The binder covers a stretch near the C-terminus of its target, isoform 2 of plant intracellular Ras-group-related LRR protein 7 from Mesangiospermae. This surface consists of a β-strand, a loop, a short helix and a further loop.

Target sequence: MGCCSSRSADSPASRVTRWRSTGIVALRDARLKVVPNEVLQVGNSLRILDLTNNKIAEIPQEVGTLVNMQRLVLAGNLVESIPANIGYLRNLKILTLDRNKISVLPEELGSLSNLQQLSISQNSLSRLPKSVGDLRNNQINS

Starting binder: QKKIQGLKIERKEDEKGKIFREIVLSLFSNLSEKNVKILKEKFKAKEIGKYSYLWKVDEEQNEKHRGDLRSIFSSIPKSSQ

Here is the predicted structure of the unmutated complex.
């Protein structure tokens, strides 16, 4: 007995267990360069992912597998594009992309029928996808 | 190079409980004269700063004017460079 691993509070497995219990991953101001694999391991339990003020440049396609996510906050990163698989996040209510380096948004953004808030300021956009005009006034969330 | 300073879309509820989307679009250069007119006349958009517009879209307007919205968003010109 006599090993520190029994506390495992900082281990990846302990973090995933805790995050699955709360449904919330908040890793703000953590100097992250990538989305940690542990986030993907939370799976269907993940409801809120807040990665505000990191140095993430790429969002993995596998983010689209986190299908119960309701809030995705990526403000203040180095993201250049959003994967088309974002469109699989049909429960997403809040998408915050401010202060990144995004130059193009996928047309699949319009598939987010439950989206209540979209915020995209201080990026590198030259145009918007037509599908942004298709976001509807959905009554599910009242 | 950059054409869009920002976009914010927020679903809100008015005092009668009717759902609408509030849209703020901020640009580095203006929309065409035609599109500014559409925003102001069909959506009653408010100019809240230089090349910055605020408007609201309820479900009726969304159904009637979605083509105009799609056209406005898709017509923001690409850099010619």
């Amino acid at each position: 007995m006599g090993c520190c691993s029994s506390r495992s509070a900082d281990s990846p497995a302990s973090r995933v267990t805790r995050w699955r219990s709360t449904g919330i991953v908040a890793l703000r101001d953590a100097r992250l360069k990538v989305v940690p694999n542990e986030v993907l391991q939370v799976g269907n339990s993940l409801r809120i992912l807040d990665l505000t003020n990191n140095k993430i440049a790429e969002i993995p396609q596998e983010v689209g597998t986190l299908v119960n996510m309701q809030r995705l906050v990526l403000a203040g990163n180095l993201v250049e594009s959003i994967p088309a698989n974002i469109g699989y996040l049909r429960n997403l209510k809040i998408l915050t992309l401010d202060r990144n380096k995004i130059s193009v948004l996928p047309e699949e953004l319009g598939s987010l029928s439950n989206l209540q808030q979209l915020s995209i300021s201080q990026n590198s956009l030259s145009r918007l996808p037509k599908s942004v005009g298709d976001l509807r006034n959905n009554q599910i969330n009242s | 190079q950059k054409k869009i300073q920002g976009l914010k879309i927020e679903r809100k509820e008015d005092e009668k409980g009717k759902i609408f989307r509030e849209i703020v679009l901020s640009l580095f250069s203006n929309l065409s004269e035609k599109n500014v007119k559409i925003l102001k006349e069909k959506f009653k958009a408010k100019e809240i700063g230089k090349y910055s517009y605020l408007w609201k879209v309820d479900e009726e307007q969304n159904e009637k004017h979605r083509g105009d919205l799609r056209s406005i968003f898709s017509s923001i010109p690409k850099s010619s460079q």

The binder has 81 residues, so any higher residue number below belongs to the target. Its first strand pairs with the target strand, Gln117 to Ser121, and backbone hydrogen bonds continue into the loop at Gln122 and Leu125. Its second helix lies against the target helix, Lys130 to Asp134, and reaches Arg136. Between these elements, target Leu128 meets binder Ile4, Leu7 and Phe73. All structures and binding effects described here are computed, and none is measured.

## Candidate 1: the second helix and following loop

F73I/P77Q gives a poorer predicted binder than the starting design. Binder Phe73 spans target Leu128, Val132 and Gly133, whereas the smaller isoleucine reaches only Leu128. Gln77 picks up a contact with Arg127, which apparently cannot make up for the reduced hydrophobic coverage.

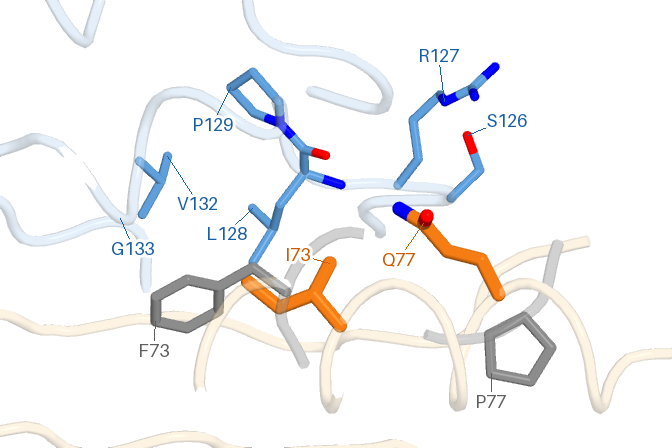
F73I/P77Q near target Arg127, Leu128, Val132 and Gly133, with old side chains in gray, new ones in orange and target residues in blue. Only one of the repeated predictions is pictured each time, with dashes for its possible hydrogen bonds; the text counts only contacts that most of the models share.

## Candidate 2: rings at positions 2 and 66

With K2H/R66Y, predicted affinity falls. His2 adds a hydrogen bond to the backbone of target Ser124, and Tyr66 bonds to Asp134 while removing a positive charge from beside Arg136. However, binder Glu59 loses its salt bridge to Arg136, and Lys3 and Arg70 lose packing, which may outweigh those gains.

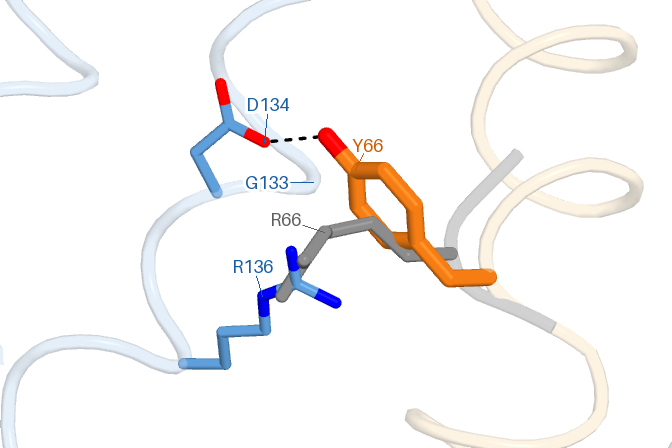
R66Y beside target Gly133, Asp134 and Arg136.

## Candidate 3: three charged positions

K2S/K8S/E59H is predicted to bind more weakly. The long binder lysines at 2 and 8 rest on target Ser124 and Gln117, contacts that the short serines do not keep. His59 also gives up the salt bridge to Arg136. Any of these losses could contribute.

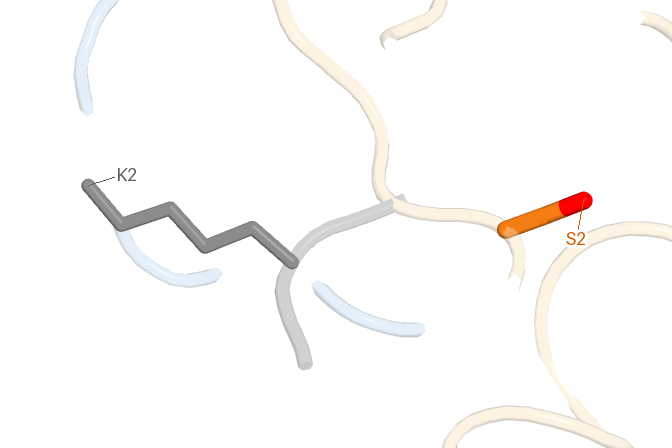
K2S, with the old binder laid onto the new pose and no target residue near enough to be drawn.

## Candidate 4: the N-terminal segment

K3A/Q5K improves predicted binding and becomes the best design so far. Ala3 retains the backbone hydrogen bond to target Leu125 and the packing on Ser126, and Lys5 retains the backbone bond to Gln122. Main-chain bonds can survive a change of side chain, but these unaltered contacts do not explain the gain.

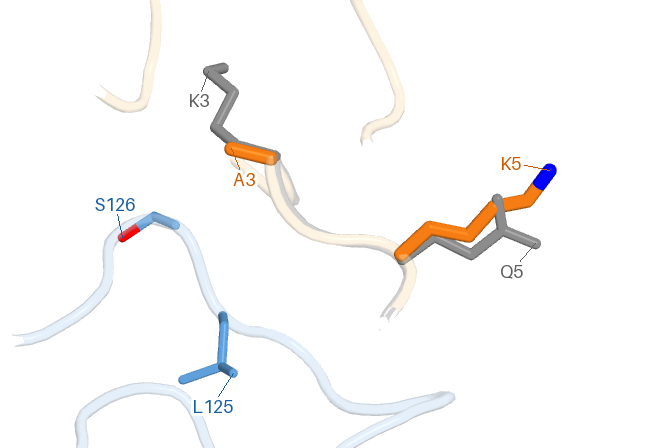
K3A/Q5K with target Leu125 and Ser126.

## Candidate 5: positions 10 and 66

Predicted binding is reduced by E10K/R66M. In the best design so far, binder Arg66 forms a salt bridge with target Asp134, which uncharged methionine cannot replace. Position 10 is marginal to the interface with either charge, making the lost bridge the likelier cause.

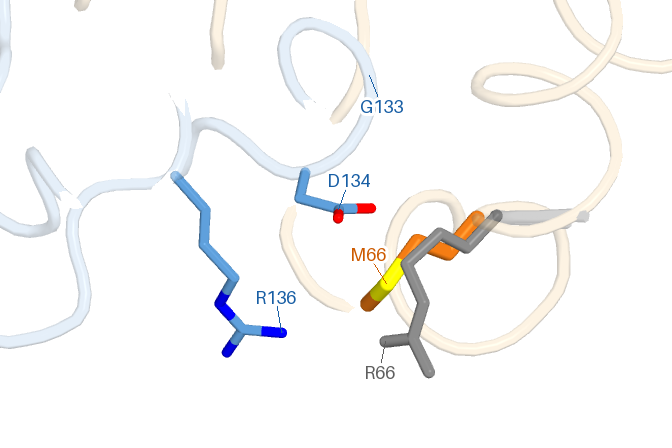
R66M near target Gly133, Asp134 and Arg136.

## Candidate 6: around target Leu128

I4F/L7H/S74E is a far poorer predicted binder, and the model cannot place it reliably. Binder Ile4 and Leu7 both pack on Leu128, so a bulkier ring at one position and a polar ring at the other could disrupt a close hydrophobic fit. Ser74 only grazes target Lys130 beforehand, and the effect of glutamate there is unknown.

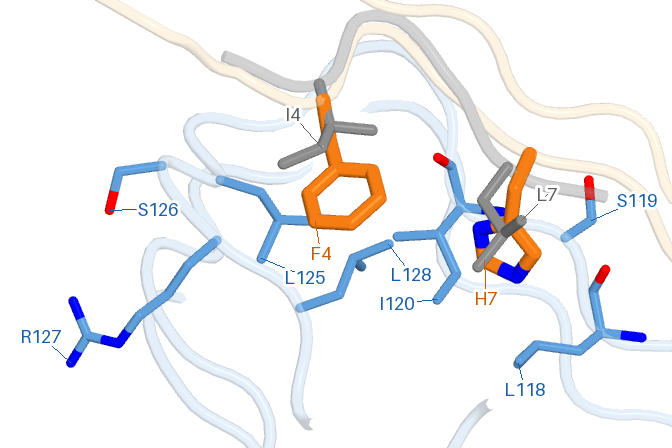
I4F/L7H laid onto the earlier design's pose, near target Ile120, Leu125 and Leu128.

## Candidate 7: positions 11, 36 and 62

Predicted affinity rises with R11Q/V36I/N62Q, which is carried forward. Gln11 keeps the backbone pairing with target Gln116 and adds a hydrogen bond to the Asn138 backbone. Gln62, one methylene longer than asparagine, reaches the backbone of Gly133, and binder Arg21 gains a bond to Asn137. Position 36 stays away from the target, so the new polar contacts are the more plausible source of the gain.

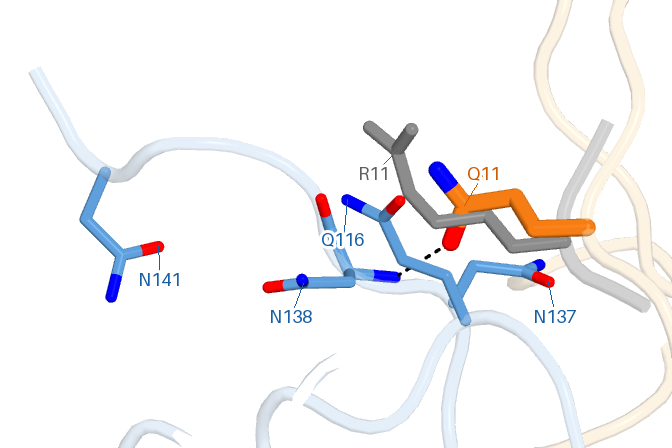
R11Q among target Gln116, Asn137 and Asn138.

## Candidate 8: positions 7, 10 and 57

L7Q/E10G/V57A is predicted to bind much more weakly and has no dependable docked position. Glutamine puts a polar amide where binder Leu7 meets target Leu128. Glu10 and Val57 contribute little direct contact, although glycine and alanine could loosen the strands they occupy.

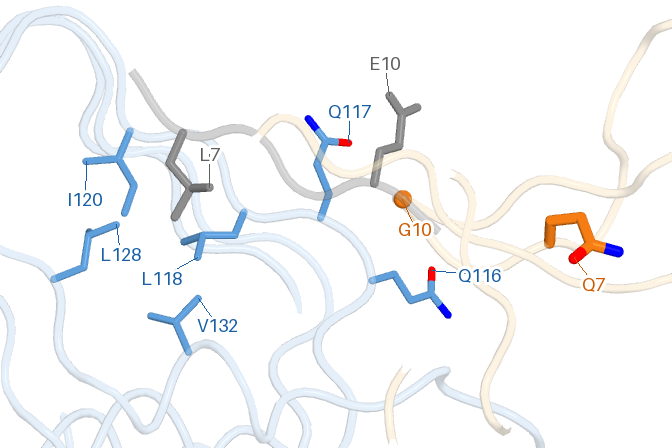
L7Q/E10G laid onto the earlier design's pose, with target Gln116, Gln117, Ile120 and Leu128.

## Candidate 9: the start of the first strand

K5F/G6F causes a large fall in predicted affinity. Phe6 packs on target Ser121, but position 5 loses its backbone hydrogen bond to Gln122. Two large rings, one replacing a flexible glycine, may distort the chain enough to weaken the pairing beside this polar patch.

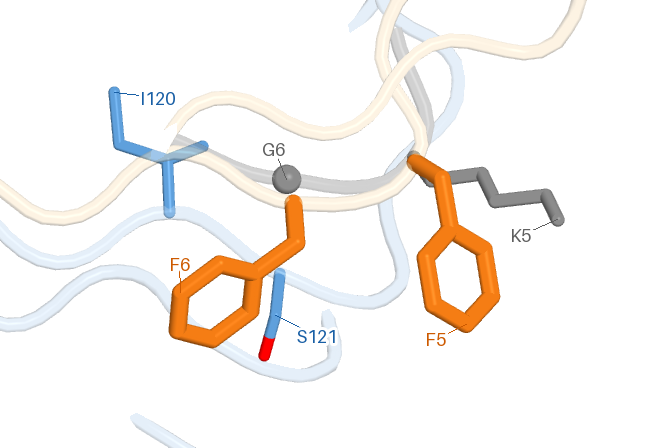
K5F/G6F next to target Ile120 and Ser121.

## Candidate 10: positions 62, 66 and 76

Q62F/R66V/I76M is markedly inferior by the score. Phe62 lies against target Asp134 and Arg136 but forfeits the hydrogen bond to Gly133, and Val66 cannot form the Asp134 salt bridge. Position 76 remains peripheral. Nonpolar packing seems a poor substitute for polar partners on this charged surface.

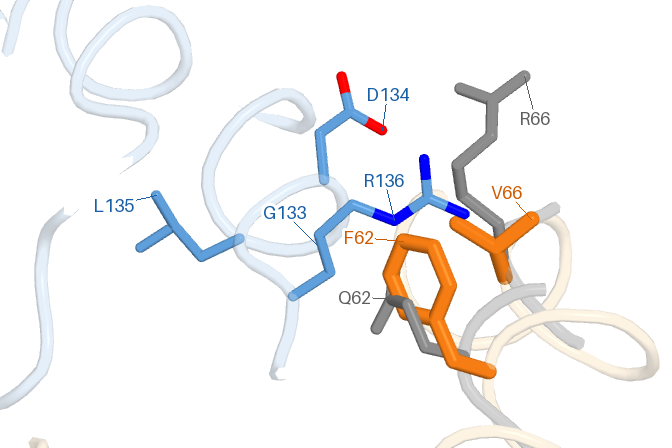
Q62F/R66V facing target Gly133, Asp134 and Arg136.

## Candidate 11: two isoleucines

With I4G/I9T, predicted binding is greatly reduced. Gly4 loses both the packing on target Leu125, Arg127 and Leu128 and the backbone bond to Leu125. Binder Lys2 and Ala3 lose their contacts too, suggesting that Ile4 anchors the whole segment. Thr9 keeps its backbone bond to Leu118 but no longer packs against it.

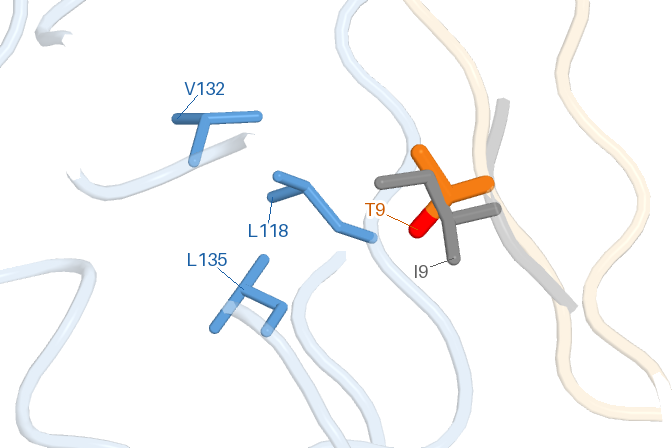
I9T near target Leu118, Val132 and Leu135.

## Candidate 12: two leucines

Predicted affinity drops steeply for L7E/L69I, and its placement on the target is uncertain. Glutamate would bring a charge into the hydrophobic contact between binder position 7 and target Leu128, probably at a high cost in lost hydration. Leu69 only brushes Gly133 beforehand, though β-branched isoleucine may also suit its helix less well.

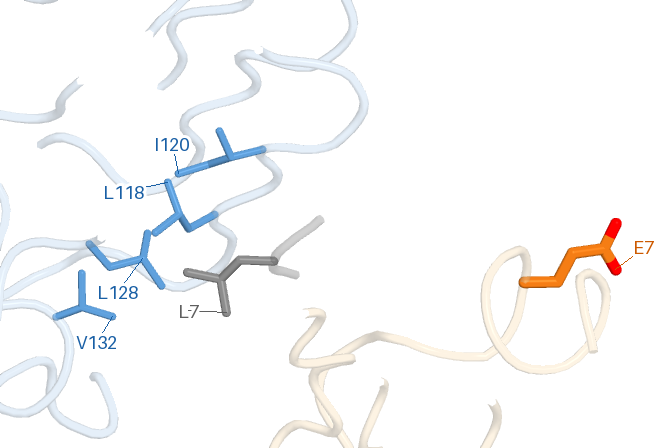
L7E laid onto the earlier design's pose, among target Leu118, Ile120, Leu128 and Val132.

## Candidate 13: the rim of the interface

E10D/F20R/P77S is a poorer predicted binder. Ser77 gives up the packing of proline on target Arg127, while positions 10 and 20 have little contact before or after. Neighbouring binder residues Gln11 and Arg21 lose their bonds to Asn138 and Asn137, so the effect may be indirect.

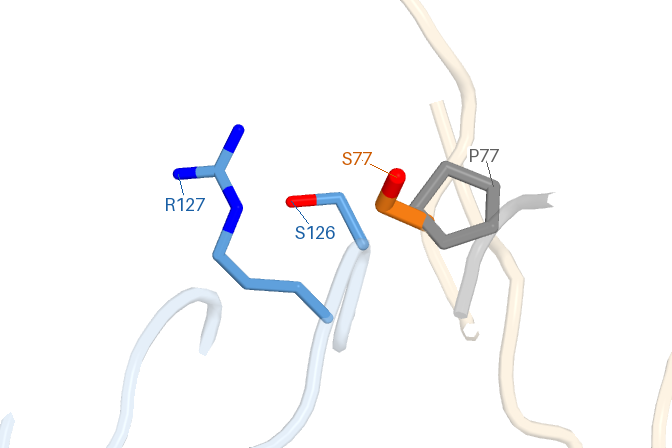
P77S beside target Ser126 and Arg127.

## Candidate 14: positions 9 and 76

I9P/I76R is far inferior by the score, with no reliable model of the complex. Binder Ile9 pairs with and packs on target Leu118. Proline has no backbone NH and fits poorly in a strand, so it probably interrupts that pairing. Arg76 would also bring a like charge near Arg127.

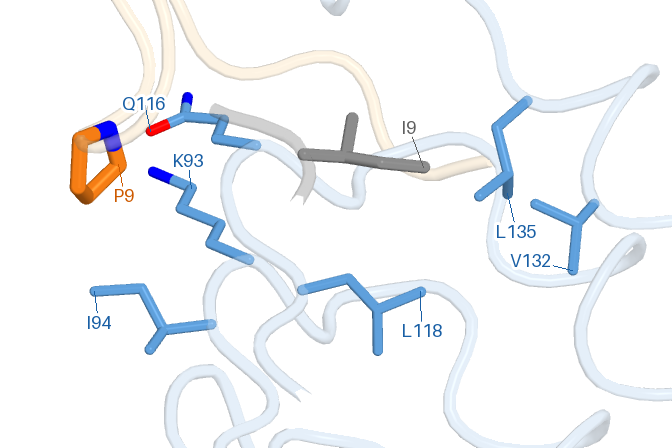
I9P laid onto the earlier design's pose, near target Gln116, Leu118, Val132 and Leu135.

## Candidate 15: positions 10, 59 and 73

E10Q/E59K/F73L lowers predicted affinity. Lys59 reverses the charge that pairs with target Arg136, and the salt bridge disappears. Leu73 still covers Leu128 and Val132 but falls short of Gly133, while position 10 remains marginal. The bridge and the ring are both plausible losses, and this candidate does not separate them.

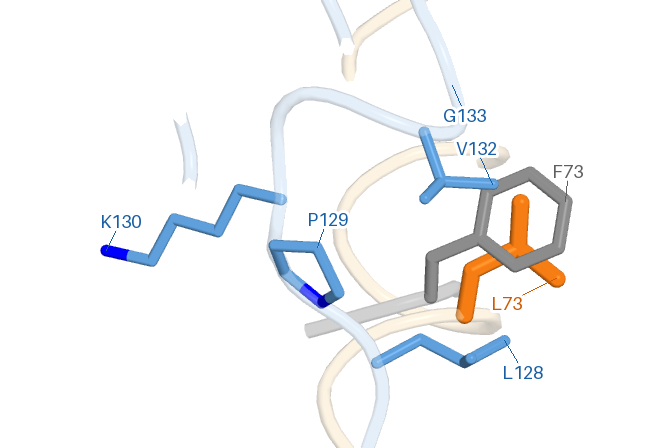
F73L against target Leu128, Val132 and Gly133.

## Candidate 16: positions 2 and 62

K2Y/Q62N is predicted to bind more weakly. Tyr2 extends its packing from target Ser124 to Leu125, but returning to asparagine at 62 removes the hydrogen bond to Gly133. This is consistent with a need for the reach of glutamine, although tyrosine may carry a cost of its own.

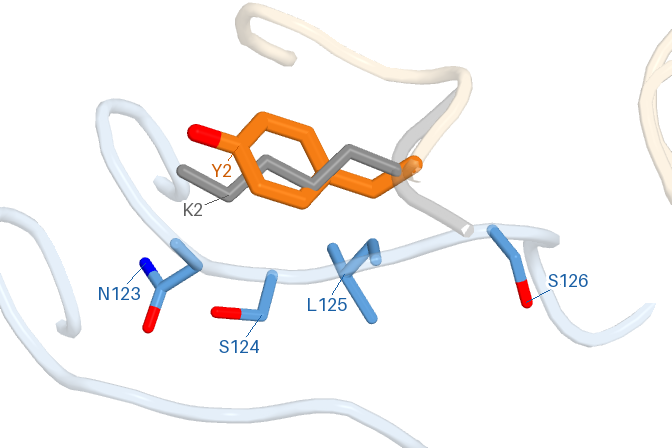
K2Y alongside target Asn123, Ser124, Leu125 and Ser126.

## Candidate 17: the C-terminal loop

I76P/P77A is a better predicted binder and becomes the best design so far. Pro76 has only a slight contact with target Ser126, and Ala77 leaves Arg127. The gains appear elsewhere: binder Phe73 forms a backbone hydrogen bond with Leu128, Leu69 packs on Gly133, and Ile4 on Ser126. Shifting the proline by one position may let the helix end settle closer to the target.

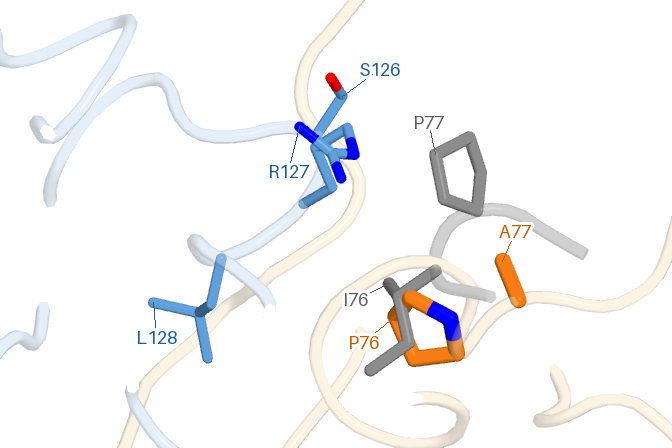
I76P/P77A near target Ser126, Arg127 and Leu128.

## Candidate 18: positions 5 and 73

Predicted binding is sharply reduced by K5T/F73G, which cannot be docked with confidence. Glycine removes the binder ring that covers target Leu128, Val132 and Gly133, and it also tends to destabilize helices. Threonine could in principle keep the backbone bond to Gln122, so position 73 is the stronger suspect.

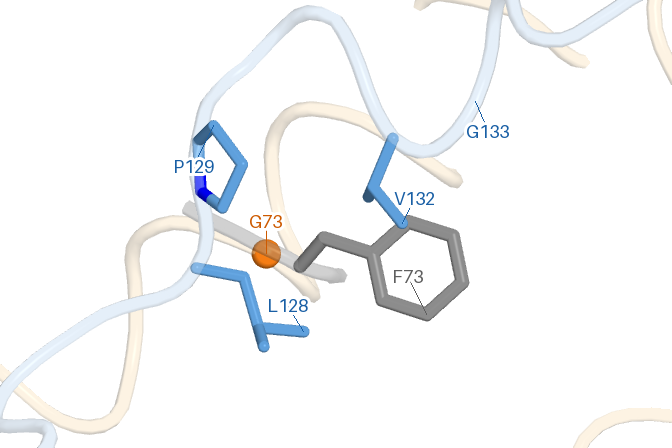
F73G opposite target Leu128, Val132 and Gly133.

## Candidate 19: positions 7 and 70

L7V/R70K leaves predicted binding essentially unchanged, and the changes are not carried forward. Val7 preserves the backbone bond to target Ile120 and the packing on Leu128. Lys70 keeps the salt bridge to Asp134 and the packing on Lys130 and Gly133. Hydrophobic character at 7 and positive charge at 70 appear to matter more than the exact residue.

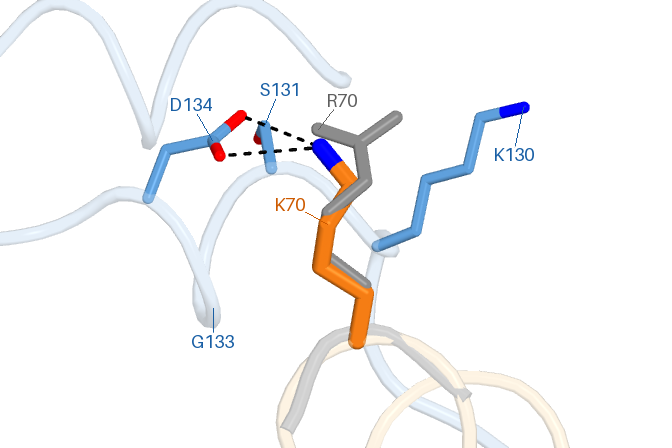
R70K with target Lys130, Gly133 and Asp134.

## The resulting design

The best design overall is candidate 17, which combines K3A/Q5K, R11Q/V36I/N62Q and I76P/P77A. It is predicted to bind far more tightly than the starting design, and its interface is modelled with confidence.

Final binder: QKAIKGLKIEQKEDEKGKIFREIVLSLFSNLSEKNIKILKEKFKAKEIGKYSYLWKVDEEQQEKHRGDLRSIFSSPAKSSQ

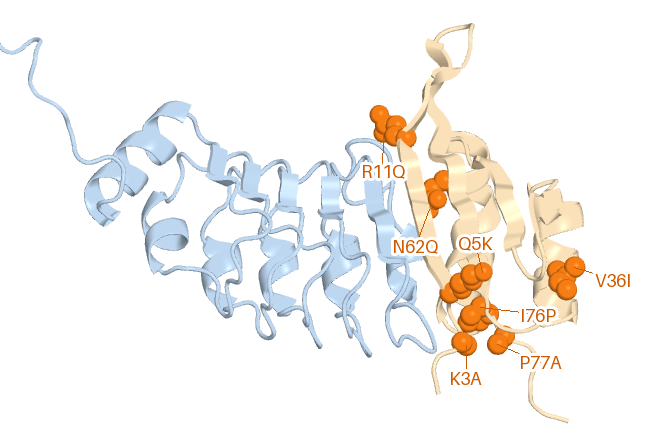
The final complex, with the target in pale blue, the binder in pale orange and side chains that differ from the start as orange spheres.

## What the target wants from a binder

Because every candidate combines changes, the preferences at single positions are inferences. The predictions favor an unbroken binder strand, with backbone hydrogen bonds from positions 3, 4, 5, 7, 9 and 11 to the target between Gln116 and Leu125. They also favor a hydrophobic centre: isoleucine at 4, leucine or valine at 7 and phenylalanine at 73 around target Leu128, with isoleucine at 9 against Leu118.

Around that centre, the favored partners are polar. Positive side chains at binder positions 66 and 70 complement target Asp134, and glutamates at 59 and 63 complement Arg136. Glutamine at 62 reaches the Gly133 backbone, while Gln11 and Arg21 engage the region around Asn137. Proline at 76 followed by alanine appears to help indirectly.

The predictions disfavor polar or charged residues at binder position 7, proline at 9, paired aromatic rings at 5 and 6, and smaller side chains at 4 or 73. They also argue against trading the salt bridges to target Asp134 and Arg136 for additional packing.